The starting design is an antibody Fv modelled against the ribosomal processing cysteine protease Prp from Eubacteriales. Every structure and outcome here is computed, and none comes from an assay.

Target sequence: MIDIIFYTKNDKKYSFECSGHAGYSDYGNDIVCSAVSALVINCINSINELTDSKTKLDSDDENGGYLKFEVESALSSDVSILIESLYLGLNEIKKNYNNYIDLHIEEV

Starting design: VH: QVKLQQSGAEFVKAGASVKLSCKTSGYEFLASITHWVKQSPGQGLEWIGEIAPLFGRTNYNQKFKGKATLTVDKSSSTAYMHLNSLTSEDSAVYYCTSFFLLIYSWGQGTTVTVSS VL: DIELTQSPLSLPVSLGDQASISCTSSQSLLLEIGLNALHWYLQKPGQSPKLLIYTASNRASGVPDRFSGSGSGTDFTLKISRVEAADLGIYFCSQSYKIPITFGGGTKLEIK

Folding the sequences together gives this model.
Amino acid sequence: MIDIIFYTKNDKKYSFECSGHAGYSDYGNDIVCSAVSALVINCINSINELTDSKTKLDSDDENGGYLKFEVESALSSDVSILIESLYLGLNEIKKNYNNYIDLHIEEV
Amino acid sequence: QVKLQQSGAEFVKAGASVKLSCKTSGYEFLASITHWVKQSPGQGLEWIGEIAPLFGRTNYNQKFKGKATLTVDKSSSTAYMHLNSLTSEDSAVYYCTSFFLLIYSWGQGTTVTVSS
Amino acid sequence: DIELTQSPLSLPVSLGDQASISCTSSQSLLLEIGLNALHWYLQKPGQSPKLLIYTASNRASGVPDRFSGSGSGTDFTLKISRVEAADLGIYFCSQSYKIPITFGGGTKLEIK
């Protein structure tokens, strides 16, 4: 199962965090992992290449995957759309693969 | 299609260790799951384990736990497999495979030859 | 572990013949999402395995339509409608339904 947490401030998404869990793995887990990874990477690359935002990417994994992405600058409308586009895509994956992904929002 | 480049052949003595590498393109590396497979003469294909660089965990075939250690270097888009305490039984061709969008793509293999 | 049994182990053919290879799984490979986690590979001498068929019946990119896969659950078949010299080698089925990923013992397609 993949866990994804979006962080909001004043109801605007500015950061997200992704991790995988140890346990049973099958072809369905591999499909979801690859699809989620492609969306996450596209979002990160789009923000970095298409906007002037300052961002931070942390990953700290010795035995498994972990990623946290954060926009450090003020949220422009184009950055907000890109992060919301990621959430939209992940939510669609969750609807079809409910047992493979957990999607959560936390206001800070 | 994902293109995988594996490191060159290894000729090592029994008891030594070896670190094999598998490099892909940066975008596809992070979005894929890397698997490692052993092919011994007469023993067919054996799955060693998997690693997902972004948010997957490593998983090992129990047969290879303690023998193989899988790691990644995200900045160089490279997966690694460390094999320890080599014996003649470890002489084989080792493949990396990359799972991306339903498809497994295979590297060309790295031959490891262990001498006594 | 899921065991995959291939039949036959050796398949001598003449060029232009139809060939059929069977793979039987010790348990169902049908995922809840409706896909069979069963794949077919061809390994030519001195080369790595190359994916031919994924999810039982879908041809990988660049694979000629004379290759077809069928089956569901526990019983799967790979067919070659007209064998060419380029098709000779060892065929493996593989399951990714659950770890450890396992492989069939191989079927050698060779000239009679």

Binder residues carry HC (heavy chain) or LC (light chain), and unlabelled residues are the target's. Numbering is sequential along each chain.

HC loops lie along the target helix running from D30 to I41, and CDR-H2 reaches the strand residues C18 and L67. Both chains surround Y27, while CDR-L3 makes backbone hydrogen bonds with it and S25.

## Variant 1

The swap is R to S at HC position 57, where arginine rests against G20, H21 and G64. It is likely an improvement and becomes the baseline. Serine only grazes G65, so the benefit may come from removing a long, flexible, charged side chain from a tight spot.

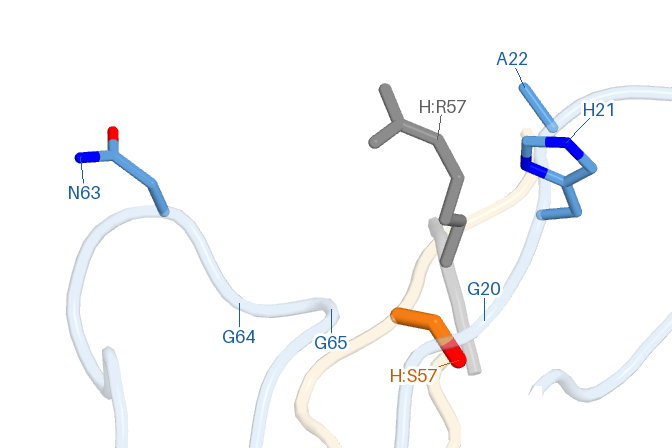
HC R to S at position 57 near G20, H21, G64 and G65, with the old side chain gray, the new orange and target residues blue. Dashes in these pictures mark polar contacts in a single prediction; the text goes by what most predictions agree on, which may be fewer bonds.

## Variant 2

HC G to V at position 56 joins LC L to I at 35, S to A at 96 and K to R at 98. The glycine grazes G65, the leucine Y27, and the lysine Y24 and D26. The serine packs and backbone-bonds with Y27.

With these swaps, the target is predicted to find a tighter partner, and all four carry forward. HC V56 packs on C33, LC I35 presses on Y27, LC A96 keeps serine's contacts, and LC R98 brushes S25. Added nonpolar packing plausibly helps, though no swap is isolated.

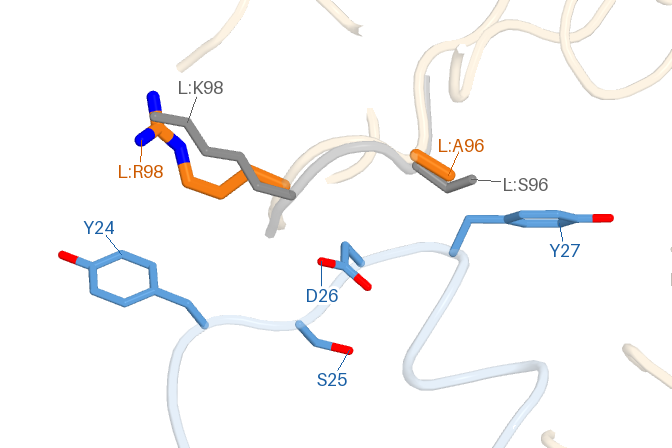
LC S to A at position 96 and K to R at 98, beside Y24, S25, D26 and Y27.

## Variant 3

HC takes L to Q at position 102 and I to P at 103. The leucine touches I31 and bonds to Y27 through its backbone, while the isoleucine has no steady contact.

The pair produces tighter predicted binding and joins the baseline. Glutamine makes no lasting contact, but proline packs on Y27, and HC L101 gains packing and a backbone hydrogen bond with S34. Proline may stiffen CDR-H3 into a useful shape.

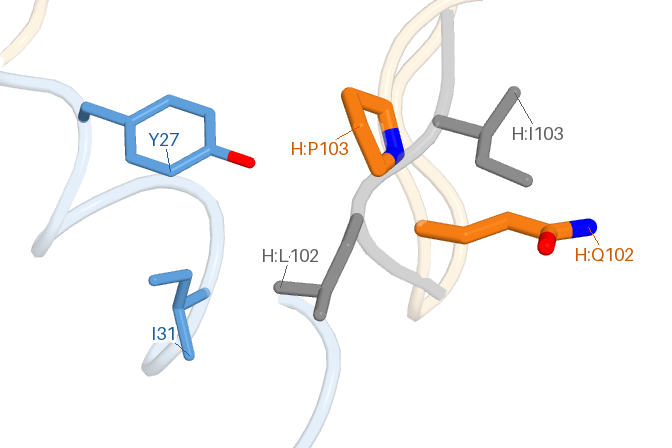
HC L to Q at position 102 and I to P at 103, with Y27 and I31.

## Variant 4

HC takes L to Y at position 30 and E to G at 50, and LC takes L to A at 31 and T to G at 55. The originals touch I41, S25 (by hydrogen bond), D26 and Y27, respectively.

Against the baseline, the set confers greatly diminished predicted binding. Tyrosine still meets I41, but both glycines lose contact and alanine merely brushes Y27. Trimming three contacting side chains probably outweighs relieving any repulsion between HC E50 and D30.

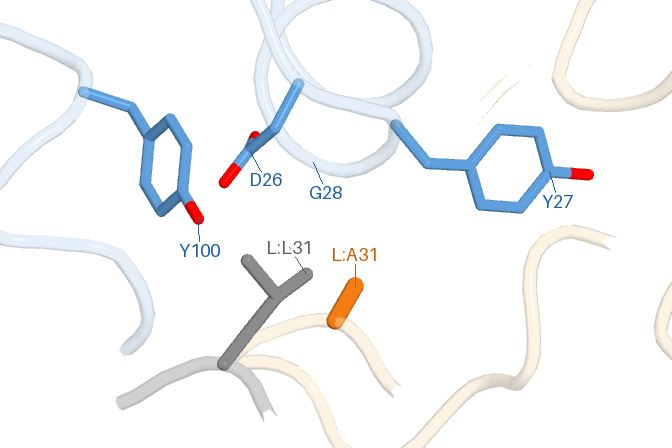
LC L to A at position 31, with D26, Y27 and G28.

## Variant 5

HC takes A to H at position 31 and P to N at 103, and LC takes I to F at 33 and A to T at 37. HC A31 touches S34, S37 and A38, the isoleucine meets Y97 and Y100, and the other two contact Y27, the alanine lightly.

This looks like a much worse binder in the model. Histidine bonds to A38's backbone and threonine packs on Y27, but asparagine loses Y27 and phenylalanine leaves Y97 and Y100. Those losses, with HC E50's bond to S25, may explain it.

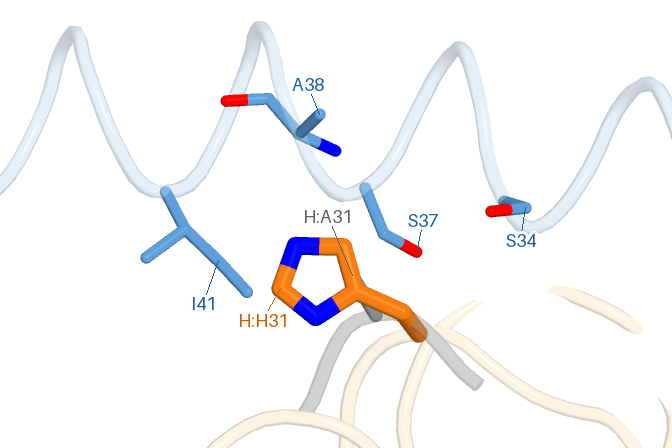
HC A to H at position 31, with S34, S37 and A38.

## Variant 6

Consider HC L to I at position 30 and L to G at 54. Both leucines touch I41, and the second also covers S37 and L67. Predicted binding worsens sharply. Isoleucine retains I41, while glycine offers only a backbone bond to G65, probably leaving a hydrophobic patch unfilled.

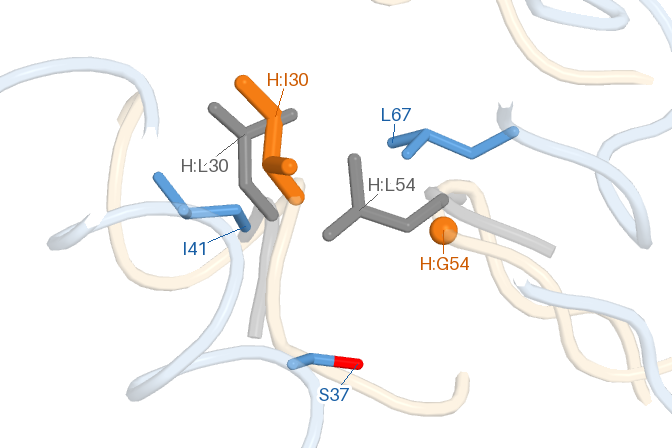
HC L to I at position 30 and L to G at 54, with S37, I41 and L67.

## Variant 7

HC L to F at position 54 accompanies P to G at 103, replacing residues on the S37, I41 and L67 patch and on Y27. This is likely a setback. Phenylalanine keeps I41 and L67 but misses S37, and glycine leaves Y27. HC L101 also stops packing on S34, perhaps because the loop loosens.

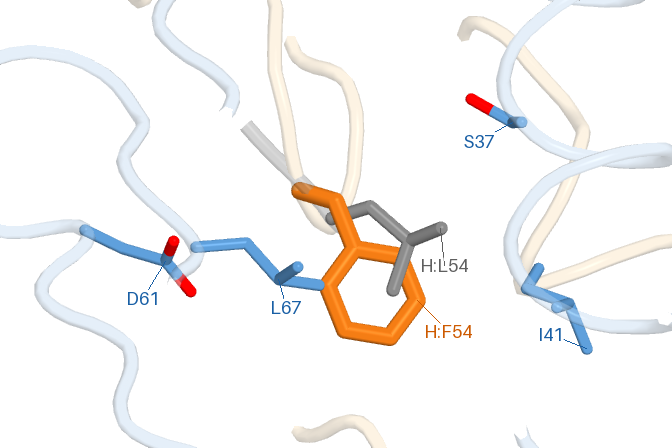
HC L to F at position 54, with S37, I41 and L67.

## Variant 8

HC F to L at position 55 replaces a ring lying against C18, V36 and L67. The target is expected to find an essentially unchanged partner, so the baseline stands. Leucine retains C18 and L67, reaches S19 and Y66, and backbone-bonds with G65. Aromaticity seems dispensable here.

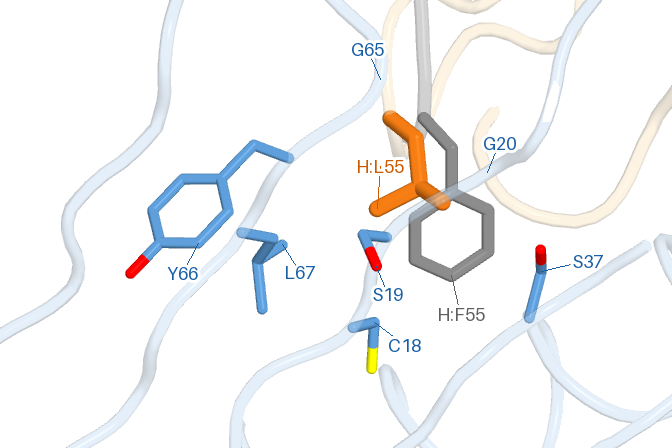
HC F to L at position 55, with C18, S19, G65, Y66 and L67.

## Variant 9

HC takes E to H at position 50, T to F at 58 and P to L at 103, with LC R to H at 98. The glutamate bonds to S25, the threonine grazes A22, the proline packs on Y27, and the arginine brushes S25 and D26.

The combination produces far looser predicted binding. LC H98 gains Y24 and HC F58 skims N63, but HC loses its S25 bond, the proline's Y27 contact and HC L101's hold on S34, which together may account for the drop.

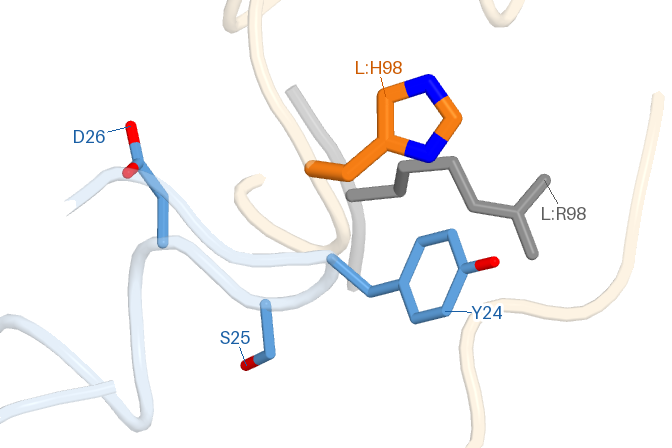
LC R to H at position 98, with Y24, S25 and D26.

## Variant 10

HC takes L to T at position 30, E to N at 50 and F to M at 55, with LC I to W at 33. The originals contact, in order, I41, S25, the pocket by C18, and the Y97 and Y100 pair.

These swaps confer diminished predicted binding. Threonine, methionine and tryptophan occupy much the same sites, while asparagine bonds to D26 instead of S25. That shift may matter, as may HC Y27 leaving the helix and HC Y104 leaving the target's Y27.

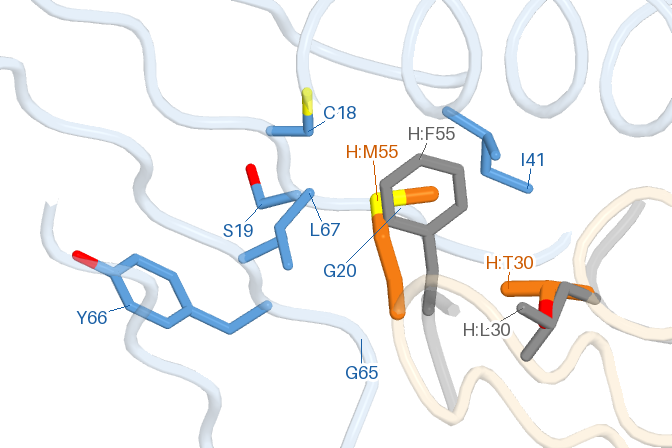
HC F to M at position 55 and L to T at 30, with C18, I41, G65 and Y66.

## Variant 11

HC L to V at position 54 comes with N to M at 59. The leucine covers S37, I41 and L67, and the asparagine bonds to G23's backbone. The variant looks like a worse binder by prediction. Valine only skims the patch, apparently too short, and methionine trades the hydrogen bond for packing on A22.

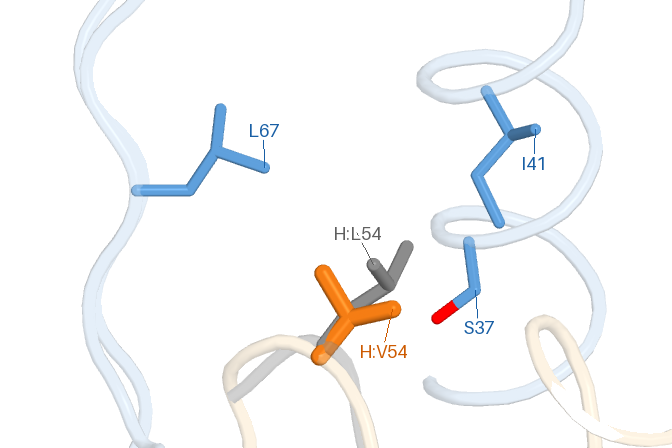
HC L to V at position 54, with S37, I41 and L67.

## Variant 12

Consider HC A to Y at position 31, where alanine packs on S37 and A38 and backbone-bonds to S34. Predicted binding hardly moves, and the baseline stays. Tyrosine adds I41 but loses the S34 bond, while HC Y27 loses A38 and I41. Gains and losses appear to cancel.

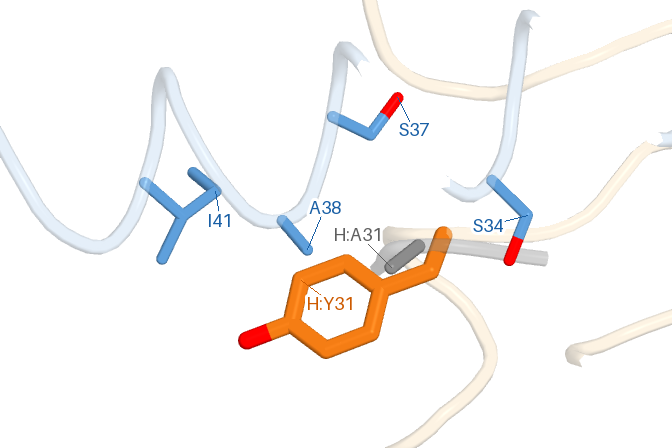
HC A to Y at position 31, with S34, S37, A38 and I41.

## Variant 13

HC takes A to L at position 31, F to W at 99 and F to Y at 100, with LC I to M at 35. The alanine sits on the helix, HC F99 spans Y27, D30, I31 and S34, HC F100 grazes S34, and the isoleucine meets Y27.

This is likely a major setback. Leucine and methionine preserve their contacts, but tryptophan misses I31 and S34, and both HC Y100 and HC L101 leave S34. Extra bulk may unseat CDR-H3.

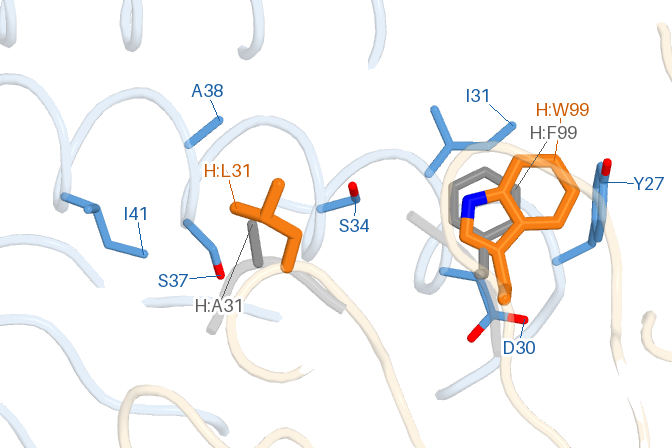
HC F to W at position 99 and A to L at 31, with Y27, D30, I31, S34 and A38.

## Variant 14

HC F to G at position 99 pairs with LC R to Y at 98. The phenylalanine bridges Y27, D30, I31 and S34, while the arginine brushes S25 and D26. The target is predicted to find a far looser partner. Tyrosine gains Y24, but glycine scarcely reaches S34, probably leaving a central cavity.

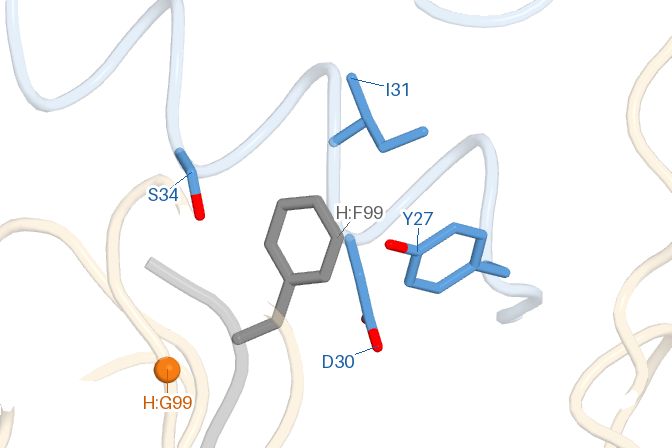
HC F to G at position 99, with Y27, D30, I31 and S34.

## Variant 15

HC L to W at position 54 joins LC A to G at 37. The leucine covers S37, I41 and L67, and the alanine grazes Y27. The pair produces looser computed binding. Glycine loses contact, while tryptophan extends to L57 and S59 but gives up S37. HC L30 also leaves I41, suggesting crowding.

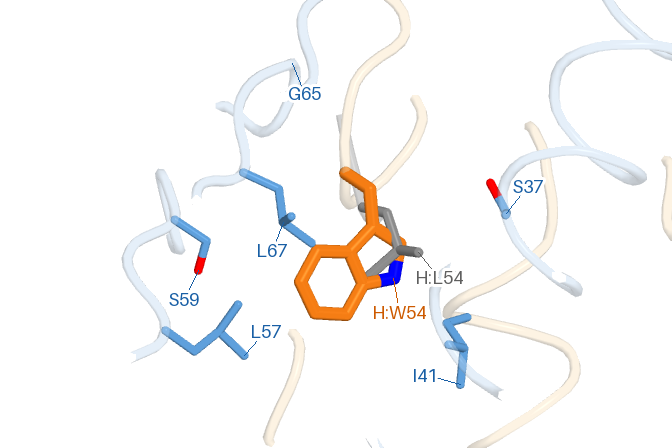
HC L to W at position 54, with S37, I41, L57, S59 and L67.

## Variant 16

HC takes I to H at position 33 and P to Y at 103, and LC takes I to L at 33 and I to A at 99. The originals contact, respectively, the helix at D30, C33 and S34, then Y27, the Y97 and Y100 pair, and S25.

The set confers greatly diminished predicted binding. Histidine bonds to D30 but loses S34, tyrosine loses Y27, leucine loses Y100, and alanine loses both packing and backbone bonding with S25. One new bond apparently cannot repay this.

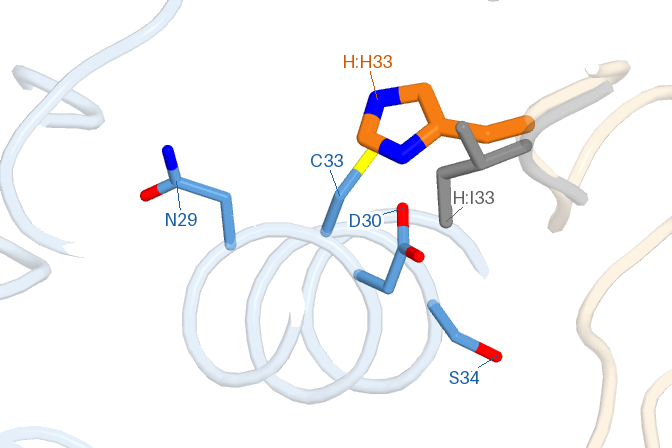
HC I to H at position 33, with D30, C33 and S34.

## Variant 17

HC takes P to V at position 53 and Y to D at 104. The proline has no steady contact, while the tyrosine packs on Y27 and bonds to D30.

This looks like a better binder in the model and becomes the baseline. Neither new residue holds the target, so direct contacts do not explain it. Nearby, HC L54 gains V40, and HC F55 gains C33 and a backbone bond to G65, suggesting that CDR-H2 resettles.

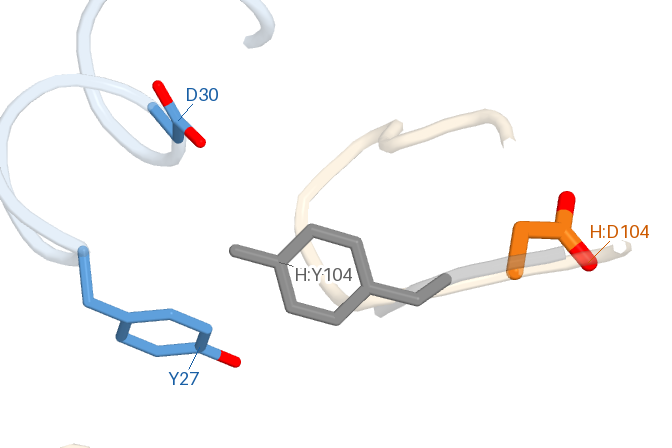
HC Y to D at position 104, with Y27 and D30.

## Variant 18

Consider HC L to Q at position 30, S to T at 57, N to S at 59 and L to I at 101. The first three originals contact I41, G65 (lightly) and G23, while the last packs on S34 and A35 and backbone-bonds to S34.

Predicted binding worsens greatly. Glutamine keeps I41 and threonine skims the nearby loops, but serine loses the G23 bond and isoleucine only brushes S34. HC F99 also leaves Y27 and D30, so branching beside the backbone may distort CDR-H3.

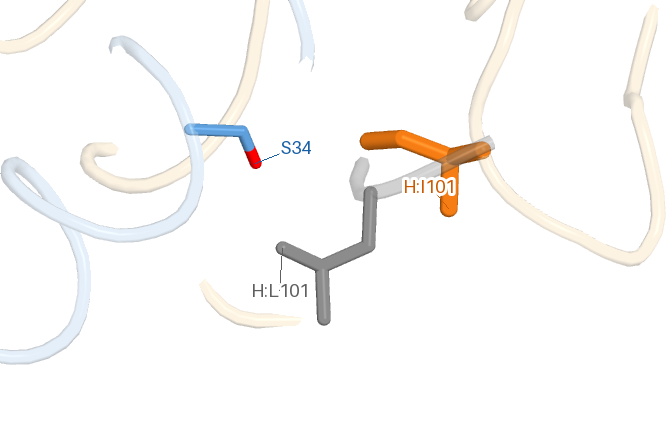
HC L to I at position 101 beside S34, with the old binder overlaid on the new pose.

## What the predictions favor

The best design is variant 17, which also carries the swaps of variants 1, 2 and 3. It is predicted to bind far better than the start, with a confidently modelled interface.

Final design: VH: QVKLQQSGAEFVKAGASVKLSCKTSGYEFLASITHWVKQSPGQGLEWIGEIAVLFVSTNYNQKFKGKATLTVDKSSSTAYMHLNSLTSEDSAVYYCTSFFLQPDSWGQGTTVTVSS VL: DIELTQSPLSLPVSLGDQASISCTSSQSLLLEIGINALHWYLQKPGQSPKLLIYTASNRASGVPDRFSGSGSGTDFTLKISRVEAADLGIYFCSQAYRIPITFGGGTKLEIK

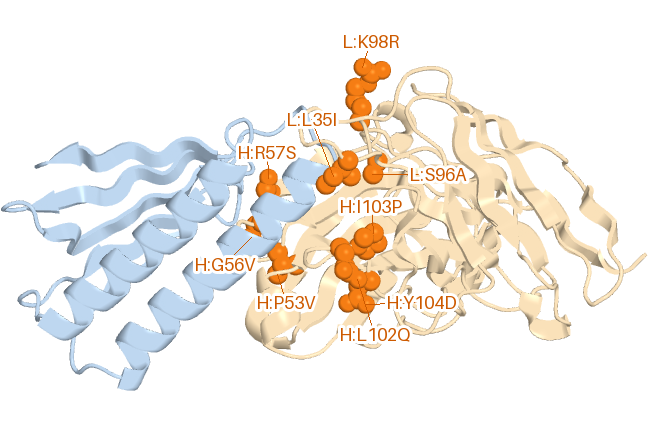
The final complex, with the target pale blue, the binder pale orange and changed side chains as orange spheres.

The predictions favor enclosing the target's Y27 with nonpolar side chains, notably HC F99, HC P103 and LC I35. Along the helix, they favor leucine at HC 101 against S34 and A35, and leucine at HC 54 across S37, V40, I41 and L67. HC 55 suits a hydrophobe by C18, either phenylalanine or leucine, and HC 31 accepts alanine or tyrosine. At the polar edge, they favor a small residue at HC 57 and hydrogen bonds from HC E50 and the LC I99 backbone to S25, and from HC N59 to G23.

They argue against shrinking or enlarging HC 54 and HC 99, replacing HC P103, or giving up those hydrogen bonds, though these warnings all come from combined swaps.